User: The target is the ethanolamine utilization protein EutM from Myxococcia: MAEALGMIECMSFPAILEAADVMLKLATVQFISIEKTGGGCVTVLVSGELRAVKDAIELGVQAAEKVGEVLSLHVIDNAHPALFEHMKQSTSRL

The starting binder is a nanobody: QVQLQESGGGLVQAGGSLRLSCAASGSISSINIMGWYRQAPGKQRELVAHSYSNGATQYADSVKGRFTISRDNAKNTVYLQMNSLKPEDTAVYYCNALIQGASDIARRYWGQGTQVTVSS

Predicted complex (target, then binder):
Amino acid sequence: MAEALGMIECMSFPAILEAADVMLKLATVQFISIEKTGGGCVTVLVSGELRAVKDAIELGVQAAEKVGEVLSLHVIDNAHPALFEHMKQSTSRL
Amino acid sequence: QVQLQESGGGLVQAGGSLRLSCAASGSISSINIMGWYRQAPGKQRELVAHSYSNGATQYADSVKGRFTISRDNAKNTVYLQMNSLKPEDTAVYYCNALIQGASDIARRYWGQGTQVTVSS
């Protein structure tokens, strides 16, 4: 029931797209958003079961590193439902 | 609090071998990427090799077949076996890793660098 939230941050939009594509094709996670976080940084957010999110992060980091540099990653276990609602609203403003 | 320490650099003749080591220390929860970059005088720093947590590896074209990256997850250590060394391999070699320390966020860390000099 509770979902994990996974994040990968890069300085390169193409690297983020590569990470997102690989994560969604090869792991059982859902796409939430891609956020421009300032200073040229871009972050992809996915959700799912904790193990699936961790697996997605491993695959996504490897994919992104073929194109650009991964700056950071983060996993939030049992993320509060309000976090997902907020991020969906942010995406709709693009 | 997380630190990377390289060792194993030095002077070697062309055709020779060296093995670099890099150990991560401090409060470490997990390590995603461990790898090596190098920078020769007047050049941009370039990727040499990455070892990913799932066992995958990545090499620069200039070192494929000559260099082998490996890691010992129990020791949080990555190795670079450099064979058939050439003068153009002369550079400062930097260890790099994407590490989750005490916080839930994993970030990149860099070592101080170790000099590798290949004489002809």

Where do they meet?

Expert: The structures and binding effects here are inferred by computation, not observed. Numbering runs sequentially along each chain, not by an antibody scheme.

The site covers a target helix, including Glu58, Val61, Gln62 and Glu65, a loop with Glu69 and Val70, and a strand from Leu71 to His74. In the binder's CDR1, Asn32 meets Leu73, while Ile33 meets Val61 and Glu65. CDR2 faces the helix: His50 and Tyr52 lie against it, Ser53 hydrogen-bonds to Glu58, and Asn54 to Gln62. In CDR3, Leu98 touches Leu73, Ala106 pairs backbones with it, and Asp104 and Ile105 meet His74. Binder Arg108 forms salt bridges with Glu65 and Glu69 and hydrogen-bonds to Val70's backbone.

Each round makes swaps in the parent, the best binder so far, and is compared with it.

User: What does Asn54Ile + Arg108Tyr do?

Expert: Predicted affinity is far lower, and no reliable pose emerges. Isoleucine's side chain cannot replace Asn54's hydrogen bond to target Gln62, and tyrosine lacks the charge Arg108 offers the glutamates. Either loss could matter.

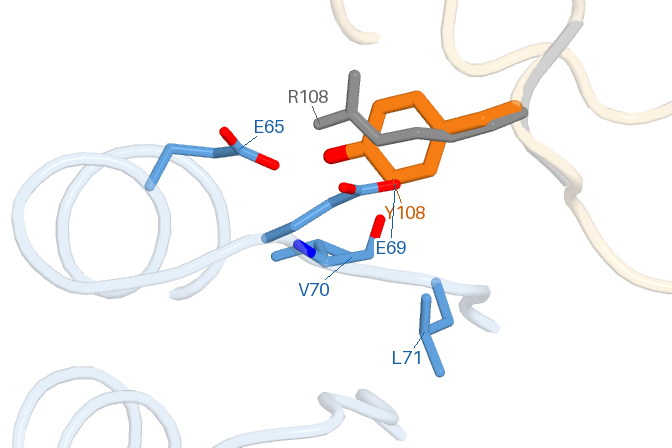
Arg108Tyr overlaid on the parent's pose near target Glu65, Glu69, Val70 and Leu71, with the old side chain gray, the new orange and target residues blue. These views use one predicted model apiece and draw its polar contacts as dashes; the text goes by what most predictions agree on, which may be fewer bonds.

User: And Ile33Val + Asp104His?

Expert: Predicted affinity is about unchanged, so the parent stays. The shorter Val33 only grazes target Val61 and Glu65, and His104 touches target His74 without the earlier backbone hydrogen bond. New contacts, from Leu98 to target Val70 and between the backbones of Arg108 and target Leu71, may compensate.

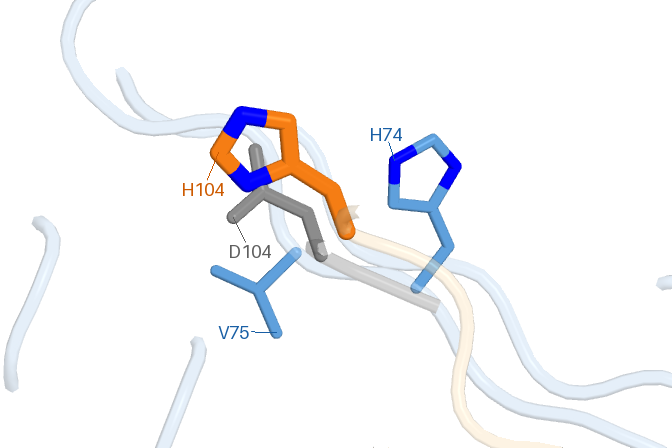
Asp104His beside target His74 and Val75.

User: How about Ala56Leu + Arg108Lys?

Expert: The pair is computed to be unfavorable. Leu56, like alanine, hardly reaches target Gln62. Lys108 keeps the salt bridges and adds a backbone bond to target Leu71, while binder Tyr52 loses target Glu65. With so much preserved, the contacts do not clearly explain the drop.

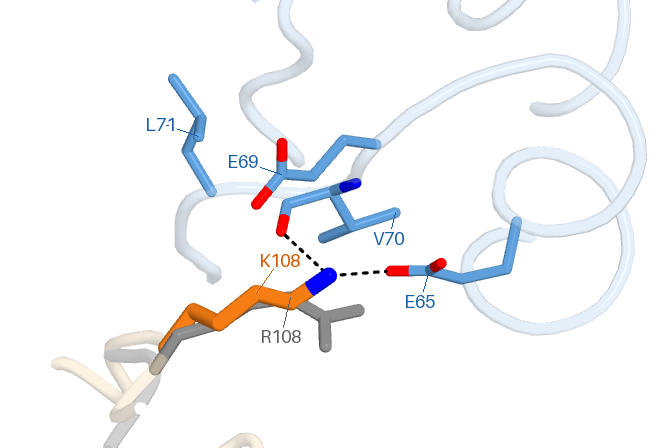
Arg108Lys with target Glu65, Glu69, Val70 and Leu71.

User: What about Ala56Val + Arg108His?

Expert: This is a much poorer predicted binder, with no dependable placement. Histidine is shorter than arginine and mostly neutral, so it probably cannot bridge the target's glutamates, though Val56 may contribute too.

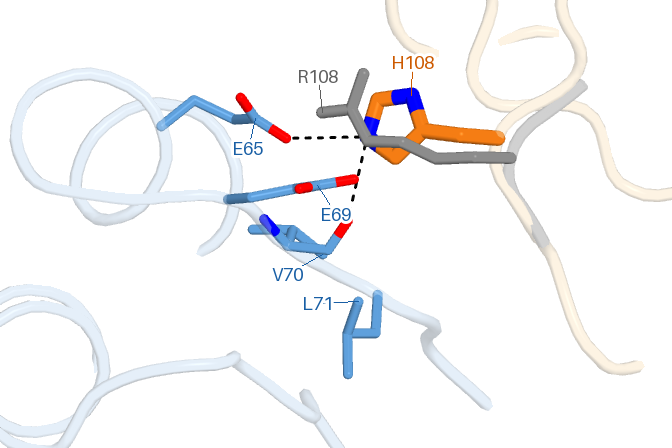
Arg108His near target Glu65, Glu69, Val70 and Leu71.

User: How does Leu98Ile + Arg107Lys fare?

Expert: Predicted affinity is lower. Ile98 still meets target Leu73, while Lys107 loses arginine's faint touch on target Leu71. Binder Arg45 gains a salt bridge to target Glu69, and Tyr52 reaches target Val61, so the contacts leave the decline unexplained.

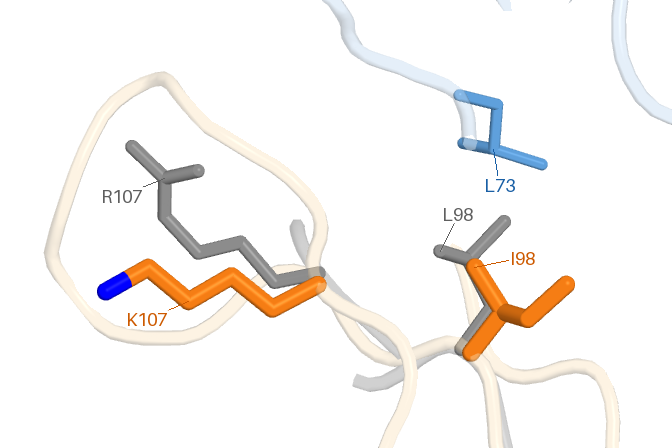
Leu98Ile + Arg107Lys near target Leu73, with the old binder overlaid on the new pose.

User: And Ile105Tyr + Arg108Lys?

Expert: It is a poorer predicted binder. Tyr105 adds target Ser72 to its His74 contact. Lys108 keeps the salt bridges but lies against target Val70 and Leu71 instead of Glu69. Both lysine variants fall behind, hinting that arginine's broad guanidinium group suits this spot beyond its charge, although neither isolates the swap.

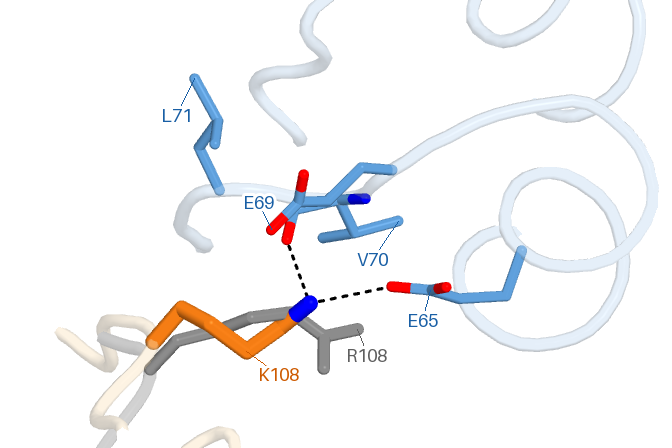
Arg108Lys among target Glu65, Glu69, Val70 and Leu71.

User: What comes of Tyr52Phe + Asp104Pro?

Expert: The pair is computed to be favorable and becomes the parent. Phe52 keeps target Gln62 and Glu65 and adds Val61, a nonpolar neighbor that may suit a ring without a hydroxyl. Pro104 stays against target His74 without the backbone hydrogen bond, and might stiffen CDR3. Binder His50 loses target Glu65. Either swap could account for the gain.

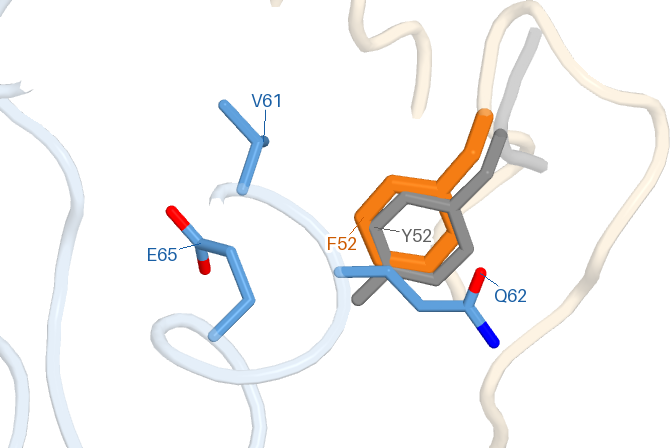
Tyr52Phe with target Val61, Gln62 and Glu65.

User: What about Phe52Arg + Ala56Leu?

Expert: Predicted affinity is much lower, and the pose is uncertain. Despite the target's nearby acids, a flexible, charged arginine may be a poor substitute for the ring covering target Val61. Leu56 also appeared in an earlier losing pair, so it may share the blame.

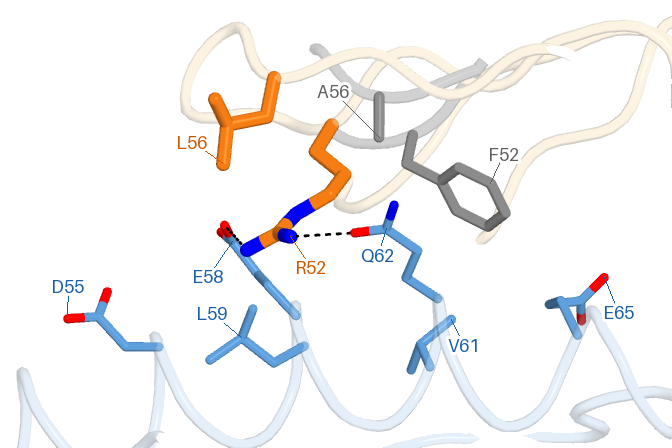
Phe52Arg + Ala56Leu near target Asp55, Glu58, Leu59, Val61, Gln62 and Glu65.

User: And Leu98Glu + Ile105Thr?

Expert: These swaps are computed to be strongly unfavorable, leaving no trustworthy pose. Glutamate would put a charge beside nonpolar target Leu73, and threonine offers target His74 less hydrocarbon surface than isoleucine does.

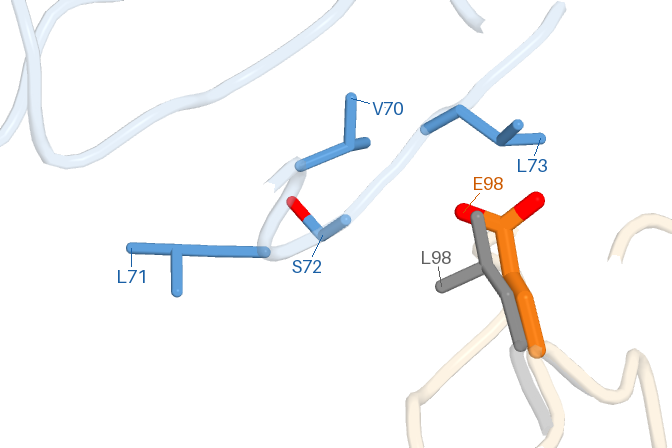
Leu98Glu overlaid on the parent's pose near target Val70, Leu71, Ser72 and Leu73.

User: How does Ala56Arg + Gln58Asn do?

Expert: Predicted affinity is lower. Arg56 remains at the fringe of target Gln62. In the parent, binder Gln58 hydrogen-bonds to target Glu65's backbone, whereas Asn58 makes no lasting contact, probably because it is shorter. Phe52 also slips off target Val61.

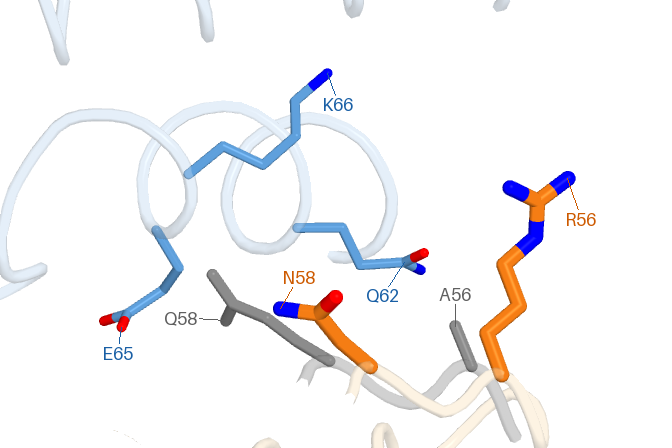
Ala56Arg + Gln58Asn with target Gln62, Glu65 and Lys66.

User: What about Leu98Asp + Arg107Thr?

Expert: It is a far poorer predicted binder and cannot be placed reliably. Arg107 only brushes target Leu71, so suspicion falls more on putting an acid beside target Leu73, though the effects are not separated.

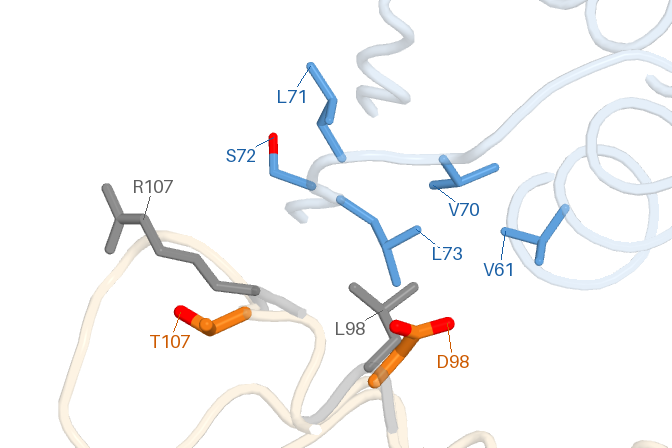
Leu98Asp + Arg107Thr near target Val61, Val70, Leu71, Ser72 and Leu73.

User: And Leu98Gly + Ile105Tyr?

Expert: Predicted affinity is again far lower, with no credible pose. Glycine removes the side chain that meets target Leu73. Tyr105 allowed a pose earlier, which points toward the loss of Leu98, although the parent and accompanying swap differed then.

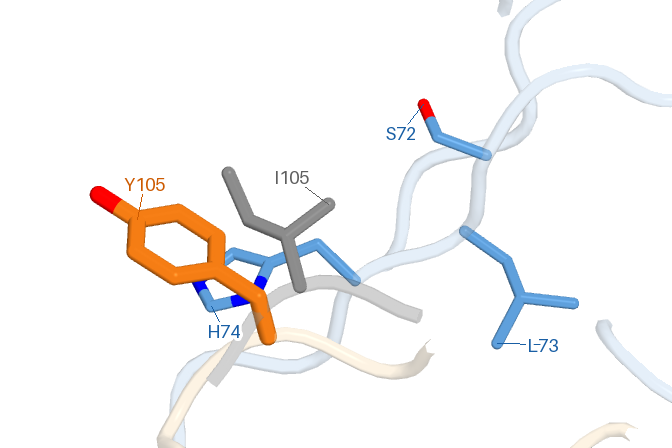
Ile105Tyr near target Ser72, Leu73 and His74.

User: What does Phe52His + Asn54Ser give?

Expert: A poorer predicted binder. His52 keeps target Gln62 but loses Val61 and Glu65. Ser54 still hydrogen-bonds to target Gln62 and adds a backbone bond with target Glu58, while CDR3 gains backbone bonds to target Leu71 and His74. Those additions apparently cannot offset the smaller, more polar ring.

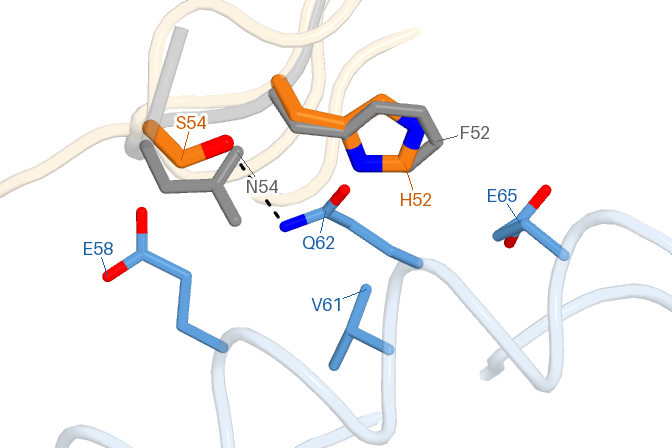
Phe52His + Asn54Ser with target Glu58, Val61, Gln62 and Glu65.

User: How about Ile33Leu + Gln58Leu?

Expert: Predicted affinity is higher, and both swaps enter the parent. Leu33 keeps target Glu65 but leaves Val61. Leu58 trades glutamine's hydrogen bond for contact with target Glu65 and Lys66, whose hydrocarbon stems can accommodate a nonpolar neighbor.

The surroundings shift too. Binder His50 hydrogen-bonds to target Glu65 and framework Tyr37 meets target Glu69, while Arg108 loses Glu69 and Leu98 loses target Leu73. The gain may belong to this whole rearrangement.

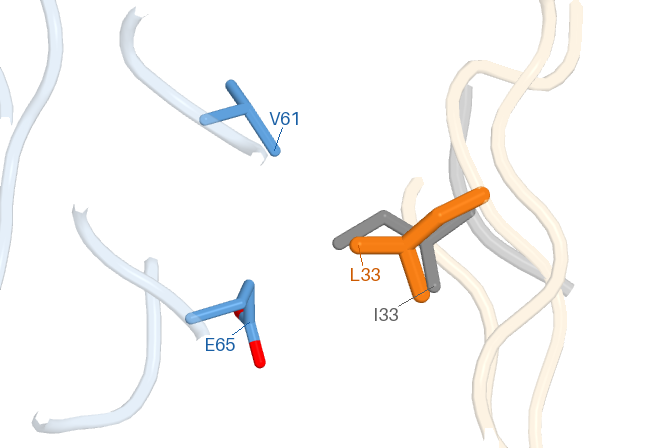
Ile33Leu with target Val61 and Glu65.

User: And Ile105Leu + Arg108Leu?

Expert: The combination is computed to be strongly unfavorable, and its pose is unresolved. Leu105 is a modest change beside target His74. The likelier cause is Leu108, whose side chain can neither form a salt bridge with target Glu65 nor hydrogen-bond to target Val70's backbone.

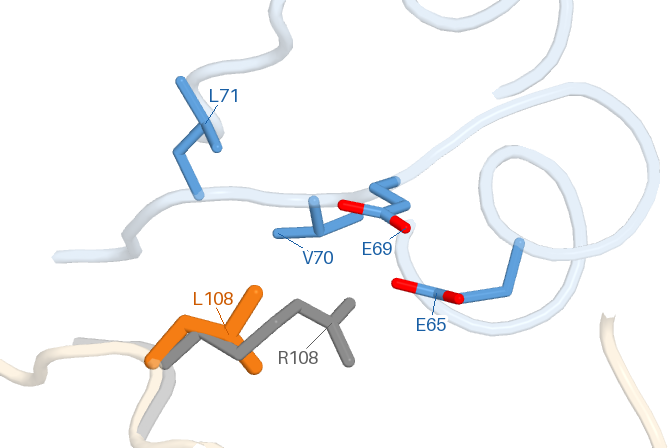
Arg108Leu overlaid on the parent's pose near target Glu65, Glu69, Val70 and Leu71.

User: What about Pro104Tyr + Arg107Trp?

Expert: Predicted affinity is lower. In this parent, both positions only skim the target strand. Tyr104 now rests on target His74 and Trp107 on target Ser72, so the added contact brings no net benefit and does not explain the result.

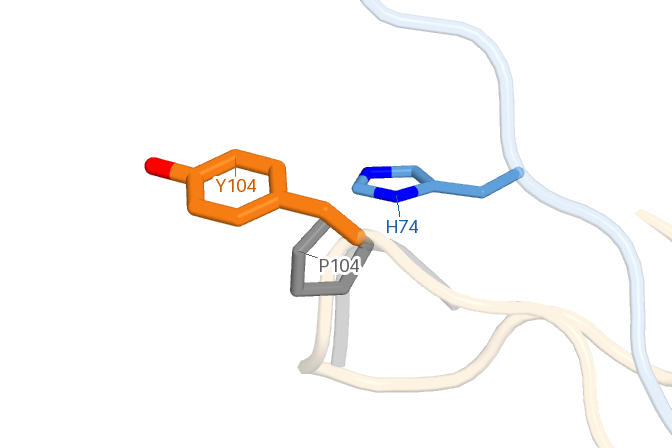
Pro104Tyr beside target His74.

User: How does Asn32Tyr + Ala56Gly fare?

Expert: It is a better predicted binder and becomes the parent. Where Asn32 meets only target Leu73, Tyr32 also reaches target Ile57 and Glu58, spanning strand and helix. Leu98 gains target Val61, though Arg108 loses its backbone bond to target Leu71. Gly56 stays marginal to target Gln62. The ring's wider coverage is a plausible cause, but glycine could also help CDR2 settle.

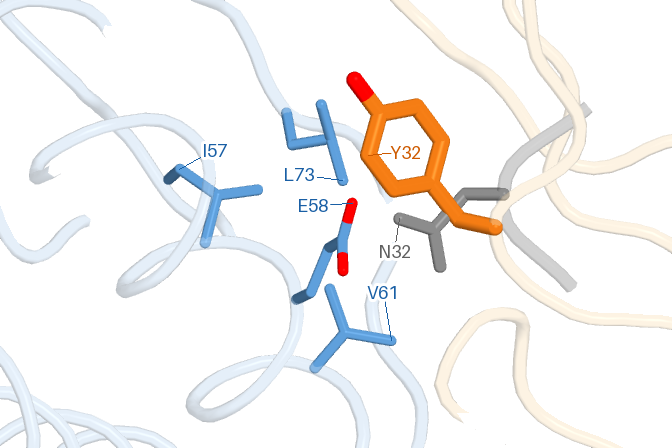
Asn32Tyr with target Ile57, Glu58, Val61 and Leu73.

User: And Phe52Tyr + Ala106Gly?

Expert: This is computed to be unfavorable. Tyr52 keeps target Gln62 and Glu65 but loses Val61, and His50 loses its hydrogen bond to Glu65. Gly106 preserves the backbone pairing with target Leu73 but has no methyl group to rest against it. Both swaps give up nonpolar contact, which may explain the decline.

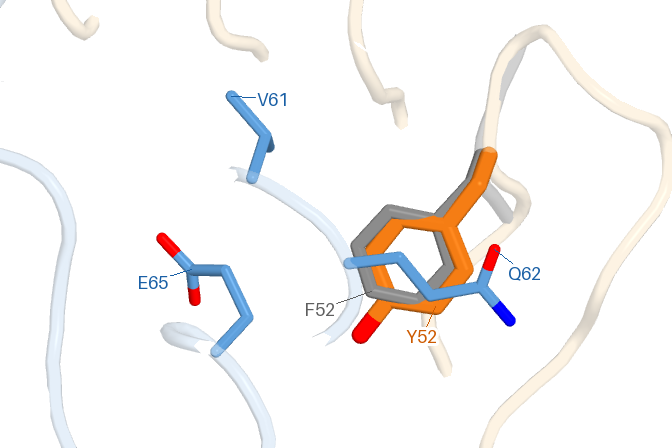
Phe52Tyr with target Val61, Gln62 and Glu65.

User: What about Phe52Gly + Leu58Phe?

Expert: Predicted affinity is far lower. Gly52 scarcely touches target Gln62 and abandons Val61 and Glu65, while Phe58 meets target Lys66 as leucine does. Binder Tyr37 shifts its hydrogen bond from target Glu69 to Glu65, and His50 loses its own. New contacts from binder Leu33 and Leu47 seem unable to replace the missing ring.

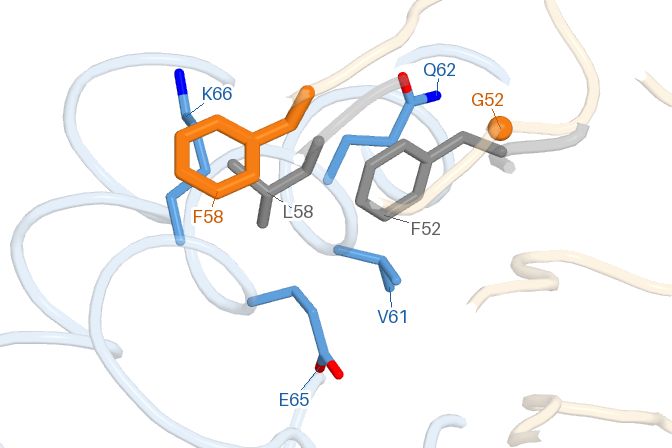
Phe52Gly + Leu58Phe with target Val61, Gln62, Glu65 and Lys66.

User: Which design is best overall?

Expert: The one carrying Asn32Tyr + Ile33Leu + Tyr52Phe + Ala56Gly + Gln58Leu + Asp104Pro. Its predicted affinity is far higher than the starting binder's, and its interface is modelled with confidence.

Its sequence is: QVQLQESGGGLVQAGGSLRLSCAASGSISSIYLMGWYRQAPGKQRELVAHSFSNGGTLYADSVKGRFTISRDNAKNTVYLQMNSLKPEDTAVYYCNALIQGASPIARRYWGQGTQVTVSS

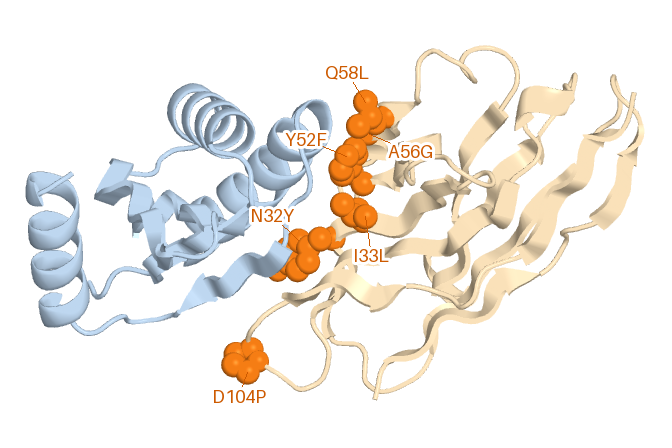
The final complex, with the target pale blue, the binder pale orange and side chains that differ from the start as orange spheres.

User: What does this target want from a binder?

Expert: The swaps came in pairs, so single-position preferences are inferences. The predictions favor covering the target's nonpolar patch: binder Tyr32 over Ile57 and Leu73, Phe52 over Val61, and Leu98 against Val61, Val70 and Leu73. Along the target strand, they favor keeping Ala106 paired with Leu73 and Ile105 against His74.

The target's polar groups call for matching partners. Binder Arg108 engages Glu65 and the Val70 backbone, His50 hydrogen-bonds to Glu65, Asn54 to Gln62, and framework Tyr37 and Arg45 hold Glu69. Leucines at binder positions 33 and 58 suit the stems of target Glu65 and Lys66.

The predictions argue against replacing Arg108, especially with an uncharged residue, against acids or glycine at 98, against polar or tiny replacements for Phe52, and against bulk at 56. They favor well-matched side chains at these positions over simply adding contacts at the rim.